Researcher: A phenylalanine on a loop, flanked by proline and leucine, marks this site on the archaeal large ribosomal subunit protein eL30.

The target sequence is MVKTRSRKKGKRGGPEKSTLSTIPREIRRAVDTGKVVFGSRQGIDFAEKEGKAKLLVVSSNCPKDLKETVENNCKKSQTAFFEFTGTSVELGSLCGKPFLVAVLSVLDEGNSDILKVIGKK

The starting minibinder is SMKEILEEIKEEYGKNAVFIDKDMAEENAKYMSKLPGAKVIERDGVVAVIWKDIVLIFDKDKDEPGMVFEDEETVKEIKKLLQ

The two are predicted to dock like this:
Amino acid sequence: MVKTRSRKKGKRGGPEKSTLSTIPREIRRAVDTGKVVFGSRQGIDFAEKEGKAKLLVVSSNCPKDLKETVENNCKKSQTAFFEFTGTSVELGSLCGKPFLVAVLSVLDEGNSDILKVIGKK
Amino acid sequence: SMKEILEEIKEEYGKNAVFIDKDMAEENAKYMSKLPGAKVIERDGVVAVIWKDIVLIFDKDKDEPGMVFEDEETVKEIKKLLQ
Repeated sequence: MVKTRSRKKGKRGGPEKSTLSTIPREIRRAVDTGKVVFGSRQGIDFAEKEGKAKLLVVSSNCPKDLKETVENNCKKSQTAFFEFTGTSVELGSLCGKPFLVAVLSVLDEGNSDILKVIGKK
Repeated sequence: SMKEILEEIKEEYGKNAVFIDKDMAEENAKYMSKLPGAKVIERDGVVAVIWKDIVLIFDKDKDEPGMVFEDEETVKEIKKLLQ
């Protein structure tokens, strides 16, 4: 009887080894299982009415003035801030959306570990 | 009117929408309108872009978020309203 060789299930690399693959994966998981809004104004508005945004993510090509505004609001509200290495096209695609995403806000991380992996500095 | 249709869509299907900022809606309308098979309806100050099972719709005269619908059943109903 030939035993099928089971590949060892994907051993997670150490947290530091896979920052890009880990962070993008956790962003997508937050979109799929949590609550995410698109746009800096929506994030601020929803935080006032439905709870505080826990993380804001900007694309690498986010206009400088907008990025600074988002980052300053994050400092003021003590909200986590992360600059995604890809463009707005890539961030949209990562989120499984057919539209460009320059800014997104995580209101609920769902089943993702995005807040843990971002918080590791 | 098209604004009345937009209000009906908000009321009936707003819970199914992904909301995006007005500036993002405008930029995405330009982007999506160039996709193969995209259909654009602009009437009474309302812009709707339809591509596959995705509808982007917003009032360009108001400073409020645009709506994106991606749910096949919801999009089917919205397409009927937009005829």

Modeller: The structures and binding outcomes are all computed, with no measured affinities behind them. Each design alters the binder and is compared with the baseline, the best so far.

Researcher: What do phenylalanine 19 to tyrosine and isoleucine 20 to aspartate do to affinity?

Modeller: They raise predicted affinity greatly, making this the baseline. Tyr19 keeps its backbone hydrogen bond to target Gln42, adds backbone bonds to Ser40 and Arg41, and packs against Arg41 and Gln42. Position 20 trades packing on target Phe99 for a hydrogen bond to Ser40's backbone, while binder Tyr31 and Met32 pick up Phe99. Polar groups probably suit this helix start, though neither change is tested alone.

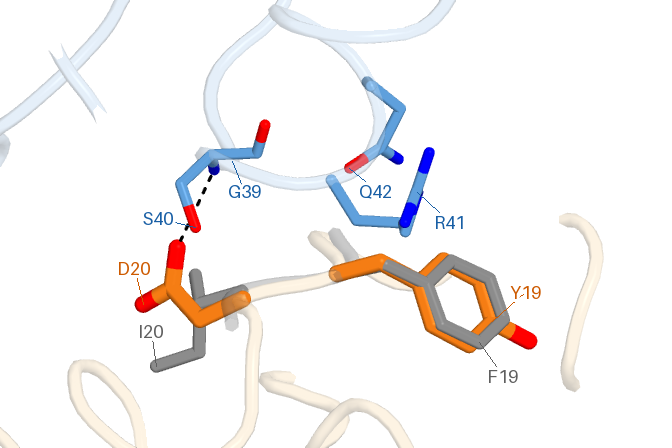
Phenylalanine 19 to tyrosine and isoleucine 20 to aspartate beside target Gly39 to Gln42, with old side chains gray, new ones orange and target residues blue. These views use one predicted model apiece and draw its polar contacts as dashes; some don't hold up in repeat predictions, and the text doesn't count them.

Researcher: With aspartate 20 to serine and glutamate 70 to aspartate, is binding tighter or looser?

Modeller: Much looser, in the prediction. Ser20 only grazes target Ser40, and binder Tyr19 loses its backbone bond to Arg41. Asp70 keeps the salt bridge to target Lys97 but stops packing against it. Either shortening could be responsible.

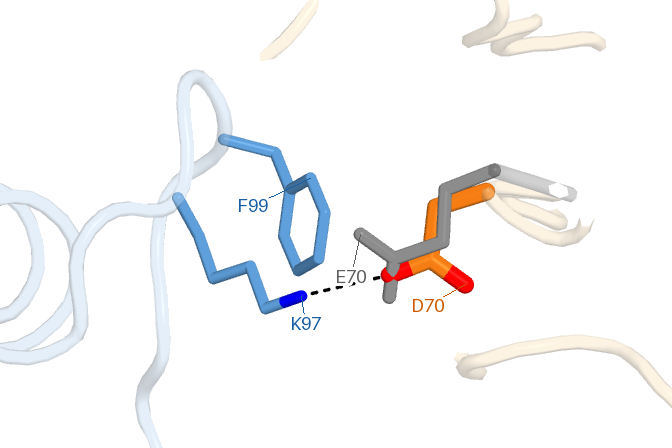
Glutamate 70 to aspartate beside target Lys97 and Phe99.

Researcher: Is the target bound less tightly after tyrosine 31 to leucine and methionine 32 to valine?

Modeller: Yes, predicted binding is far weaker, with no reliable pose. In the baseline, Tyr31 covers target Val89, Phe99 and Leu100, and Met32 also touches Phe99. Shorter, branched side chains may leave that hydrophobic patch poorly covered.

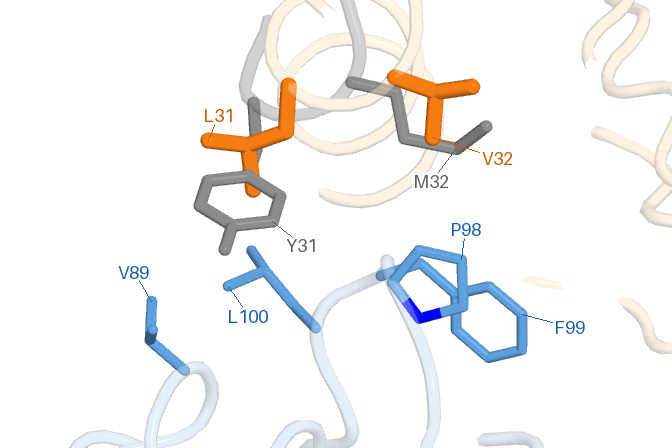
Tyrosine 31 to leucine and methionine 32 to valine near target Val89, Pro98, Phe99 and Leu100.

Researcher: What is the impact of aspartate 20 to asparagine and glutamate 70 to tryptophan?

Modeller: Computed binding strength falls sharply, and the binder's placement is uncertain. Both acids disappear, one that bonds to target Ser40's backbone and one that pairs with Lys97. Tryptophan cannot replace that salt bridge.

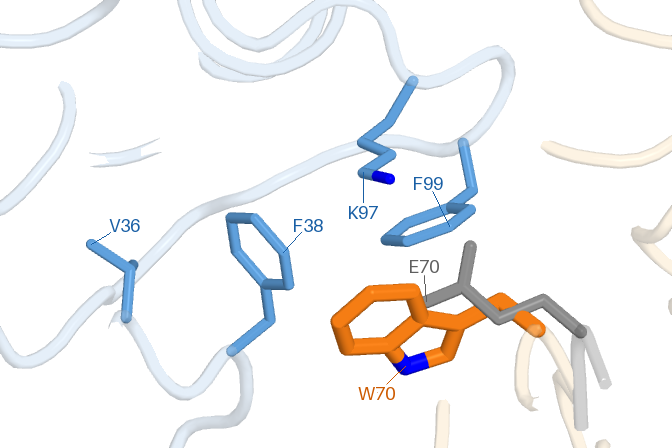
Glutamate 70 to tryptophan near target Val36, Phe38, Lys97 and Phe99.

Researcher: How do alanine 17 to leucine and valine 18 to aspartate affect affinity?

Modeller: They reduce predicted affinity. Position 17 and binder Tyr19 both lose their backbone bonds to target Gln42. Position 18 leaves target Phe38 for Arg41, plausibly because a carboxylate is a poor partner for that hydrophobic ring.

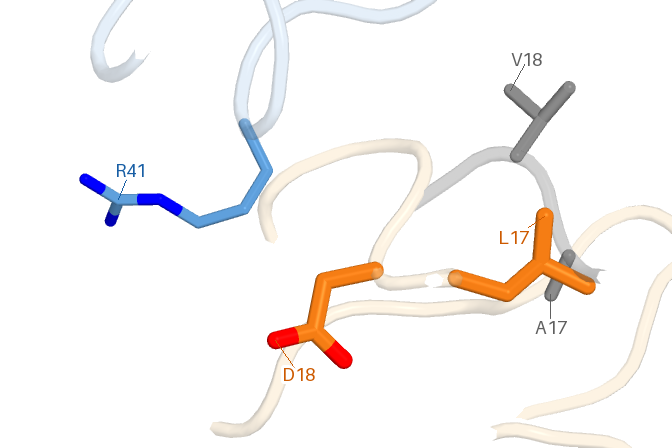
Alanine 17 to leucine and valine 18 to aspartate near target Arg41.

Researcher: Do valine 18 to isoleucine and aspartate 20 to glutamine give a tighter or looser binder?

Modeller: A much looser one, as modelled. Ile18 reaches target Phe99 as well as Phe38, but Gln20 bonds to the backbone of Leu100 instead of Ser40. Binder Tyr19 and Asp21 each lose a backbone bond too, suggesting a disturbed polar network.

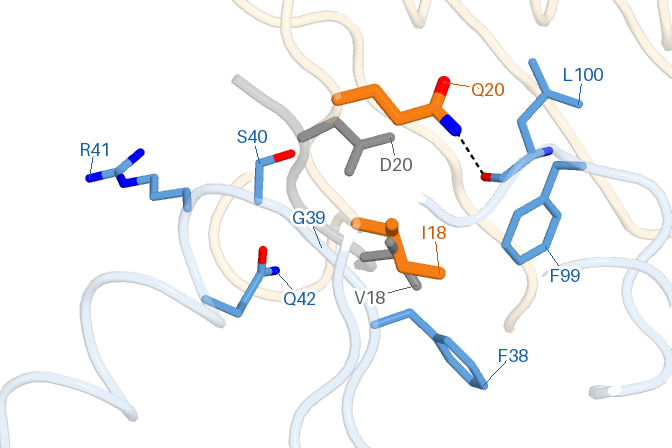
Valine 18 to isoleucine and aspartate 20 to glutamine near target Phe38 to Gln42, Phe99 and Leu100.

Researcher: Does binding weaken with valine 18 to isoleucine and aspartate 23 to glutamate?

Modeller: No, it is predicted to tighten, and this becomes the baseline. Ile18 again spans target Phe38 and Phe99, while Glu23, unlike the aspartate, brushes Pro63. Binder Asp21 gains a salt bridge to target Arg41, and binder Ile54 reaches Phe99. Since Ile18 is shared, Gln20 looks like the previous design's liability.

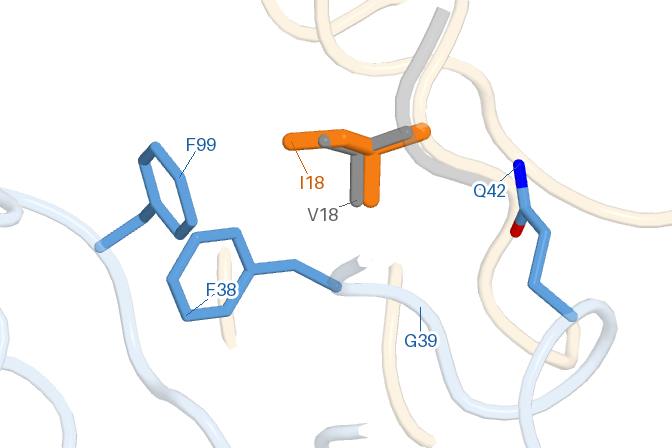
Valine 18 to isoleucine near target Phe38, Gly39, Gln42 and Phe99.

Researcher: What happens to binding strength with asparagine 28 to isoleucine and glutamate 70 to lysine?

Modeller: It drops steeply in the prediction, leaving no dependable pose. Isoleucine cannot make Asn28's side-chain hydrogen bond to the backbone of target Leu100, and lysine puts a like charge where Glu70 pairs with target Lys97. Either could hurt.

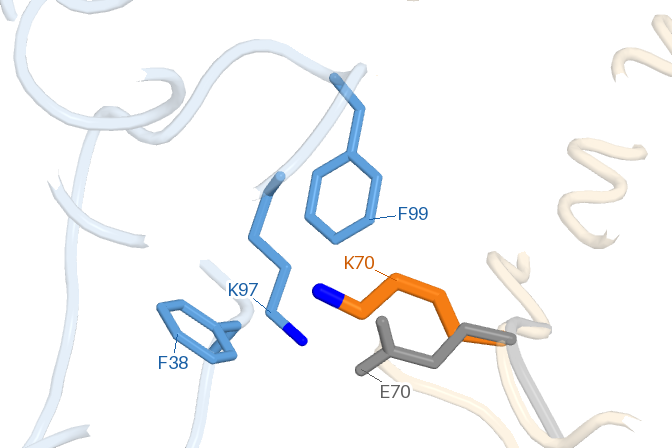
Glutamate 70 to lysine, laid onto the baseline pose, near target Phe38, Lys97 and Phe99.

Researcher: What do valine 68 to isoleucine and threonine 74 to aspartate do to affinity?

Modeller: They raise computed affinity, and both carry forward. Ile68 packs on target Phe99 as valine does, perhaps more snugly, while position 74 makes no lasting contact either way. Binder Met24 gains target Leu100, and Glu70 loses its packing but keeps its salt bridge. The contacts don't clearly explain the gain.

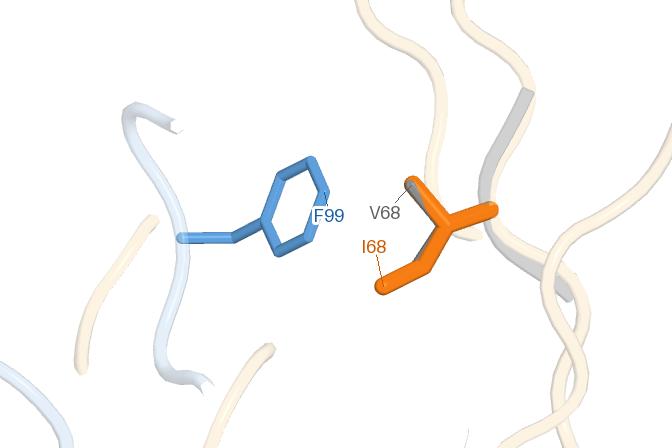
Valine 68 to isoleucine beside target Phe99.

Researcher: Is binding tighter or looser with tyrosine 31 to histidine and isoleucine 54 to leucine?

Modeller: Neither; predicted affinity roughly matches the baseline, which stays. His31 retains the packing on target Val89, Phe99 and Leu100 and adds a hydrogen bond to Pro98's backbone. Leu54 keeps Pro98 and also touches Phe99. A flat ring at 31 may be enough.

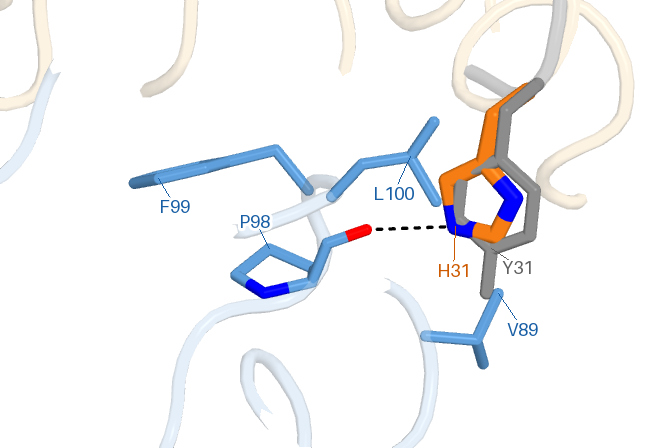
Tyrosine 31 to histidine near target Val89, Pro98, Phe99 and Leu100.

Researcher: Is the target held less tightly after aspartate 21 to glutamate and lysine 76 to glutamate?

Modeller: No, about equally in the model, so neither is kept. Glu21 retains the backbone bond to target Ser40 and swaps the side-chain bond for packing on Ser40 and Ile44 and a salt bridge to Arg41, apparently an even trade. Position 76 has no stable contact before or after.

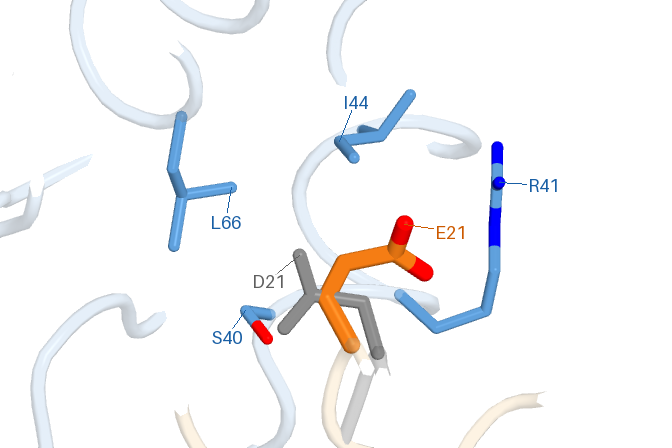
Aspartate 21 to glutamate near target Ser40, Arg41, Ile44 and Leu66.

Researcher: What is the effect of isoleucine 18 to valine and glutamate 23 to lysine?

Modeller: Predicted binding strength is essentially unaffected, and the baseline stands. Val18 keeps target Phe38 but loses Phe99, which binder Glu70 touches again. Lys23 packs on target Pro63 as glutamate does, so charge seems unimportant there.

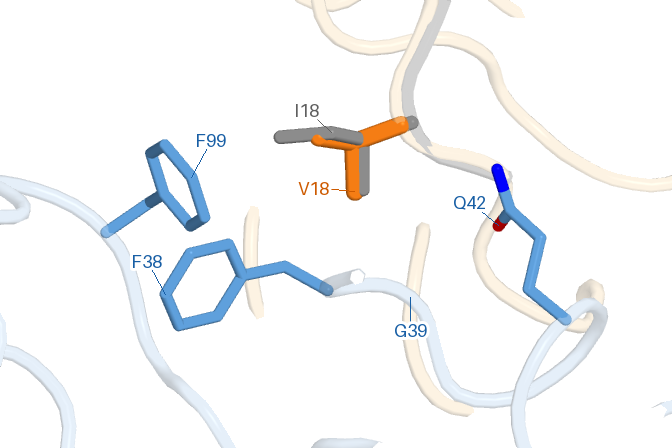
Isoleucine 18 to valine near target Phe38, Gly39, Gln42 and Phe99.

Researcher: How does affinity respond to alanine 17 to aspartate and aspartate 21 to tyrosine?

Modeller: Predicted affinity falls a long way. Asp17 keeps the backbone bond to target Gln42. Tyr21 packs on target Ile44 and Leu66 but loses the side-chain bond to Ser40, without glutamate's compensating salt bridge. An acid may matter at 21, though Asp17 could share the blame.

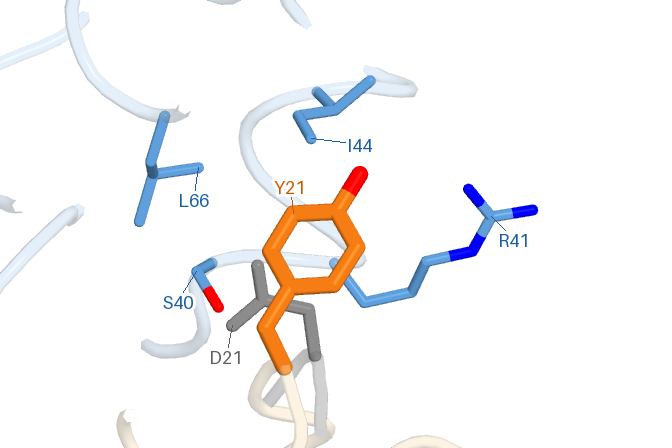
Aspartate 21 to tyrosine near target Ser40, Arg41, Ile44 and Leu66.

Researcher: With isoleucine 18 to leucine and asparagine 28 to tyrosine, is binding tighter or looser?

Modeller: Far looser by prediction, with no trustworthy pose. Tyrosine may be too large to reproduce Asn28's bond to target Leu100, and leucine may fit Phe38 and Phe99 less well than isoleucine.

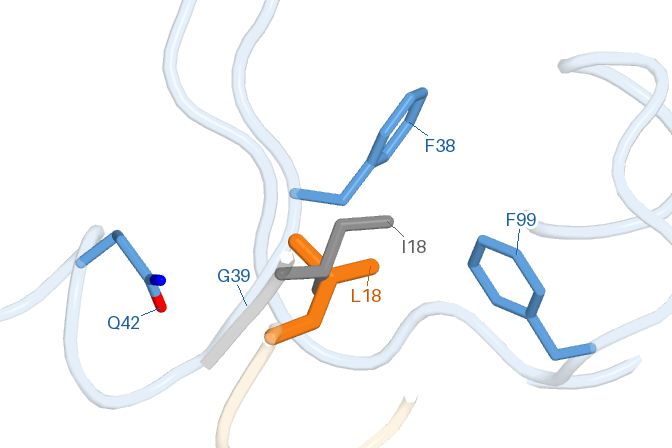
Isoleucine 18 to leucine near target Phe38, Gly39, Gln42 and Phe99.

Researcher: Does binding loosen after isoleucine 18 to valine and aspartate 20 to glutamate?

Modeller: No, modelled binding is about level, and the baseline remains. Val18 again gives up target Phe99. Glu20 packs on target Gly39 and hydrogen-bonds to Ser40, where aspartate binds the backbone. Given the serine, asparagine and glutamine designs, charge seems to matter more than length at 20.

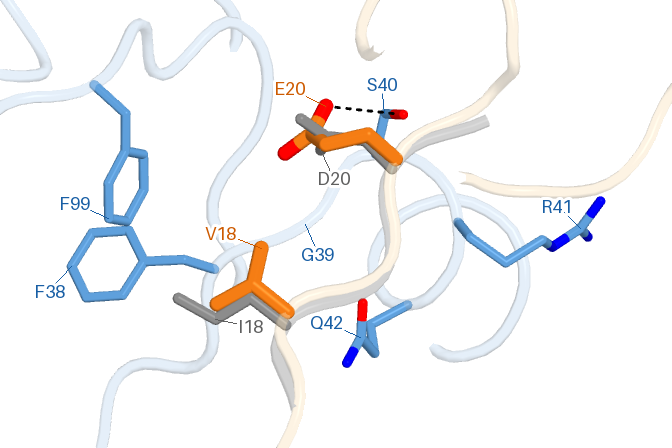
Isoleucine 18 to valine and aspartate 20 to glutamate near target Phe38 to Gln42, Phe99 and Leu100.

Researcher: What impact do alanine 17 to phenylalanine and glutamate 70 to aspartate have?

Modeller: Computed binding strength decreases greatly. Phe17 keeps the backbone bond to target Gln42 and Asp70 keeps the salt bridge to Lys97, so the contacts don't explain it.

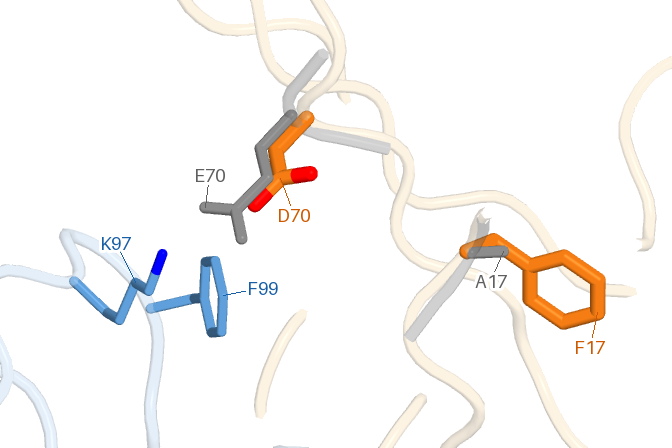
Alanine 17 to phenylalanine and glutamate 70 to aspartate, with target Lys97 and Phe99.

Researcher: Which design is best overall?

Modeller: The one carrying Ile18, Tyr19, Asp20, Glu23, Ile68 and Asp74. It has a confidently modelled interface and is predicted to bind far better than the start.

Its sequence is SMKEILEEIKEEYGKNAIYDDKEMAEENAKYMSKLPGAKVIERDGVVAVIWKDIVLIFDKDKDEPGMIFEDEEDVKEIKKLLQ

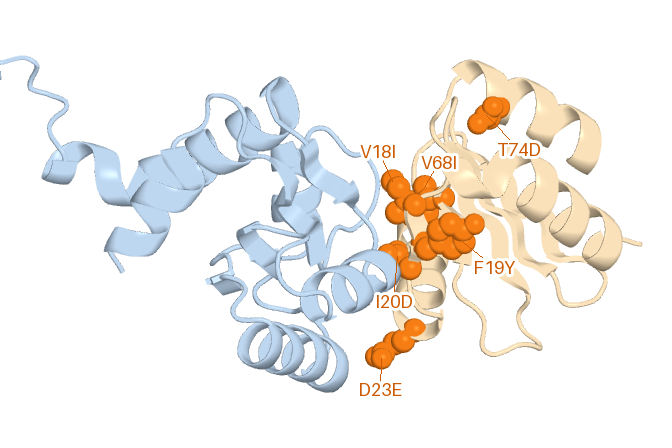
The final complex, target pale blue and binder pale orange, with side chains that differ from the start as orange spheres.

Researcher: What does this target want from a binder?

Modeller: The predictions favor hydrophobic cover around target Phe38, Pro98, Phe99 and Leu100. The binder supplies it with isoleucine or valine at 18, tyrosine or histidine at 31, and Met24, Met32, Trp51, Ile54 and Ile68. Target Ser40 to Gln42 suit backbone hydrogen bonds from binder positions 17, 19 and 21, with acids at 20 and 21. Binder Asn28 bonds to target Leu100, and binder Glu70 pairs with target Lys97.

Changes come in pairs, so individual blame is uncertain, but the predictions argue against removing the acids at 20 and 21, putting aspartate or leucine at 18, shortening 31 and 32 together, or replacing Ala17, Asn28 or Glu70.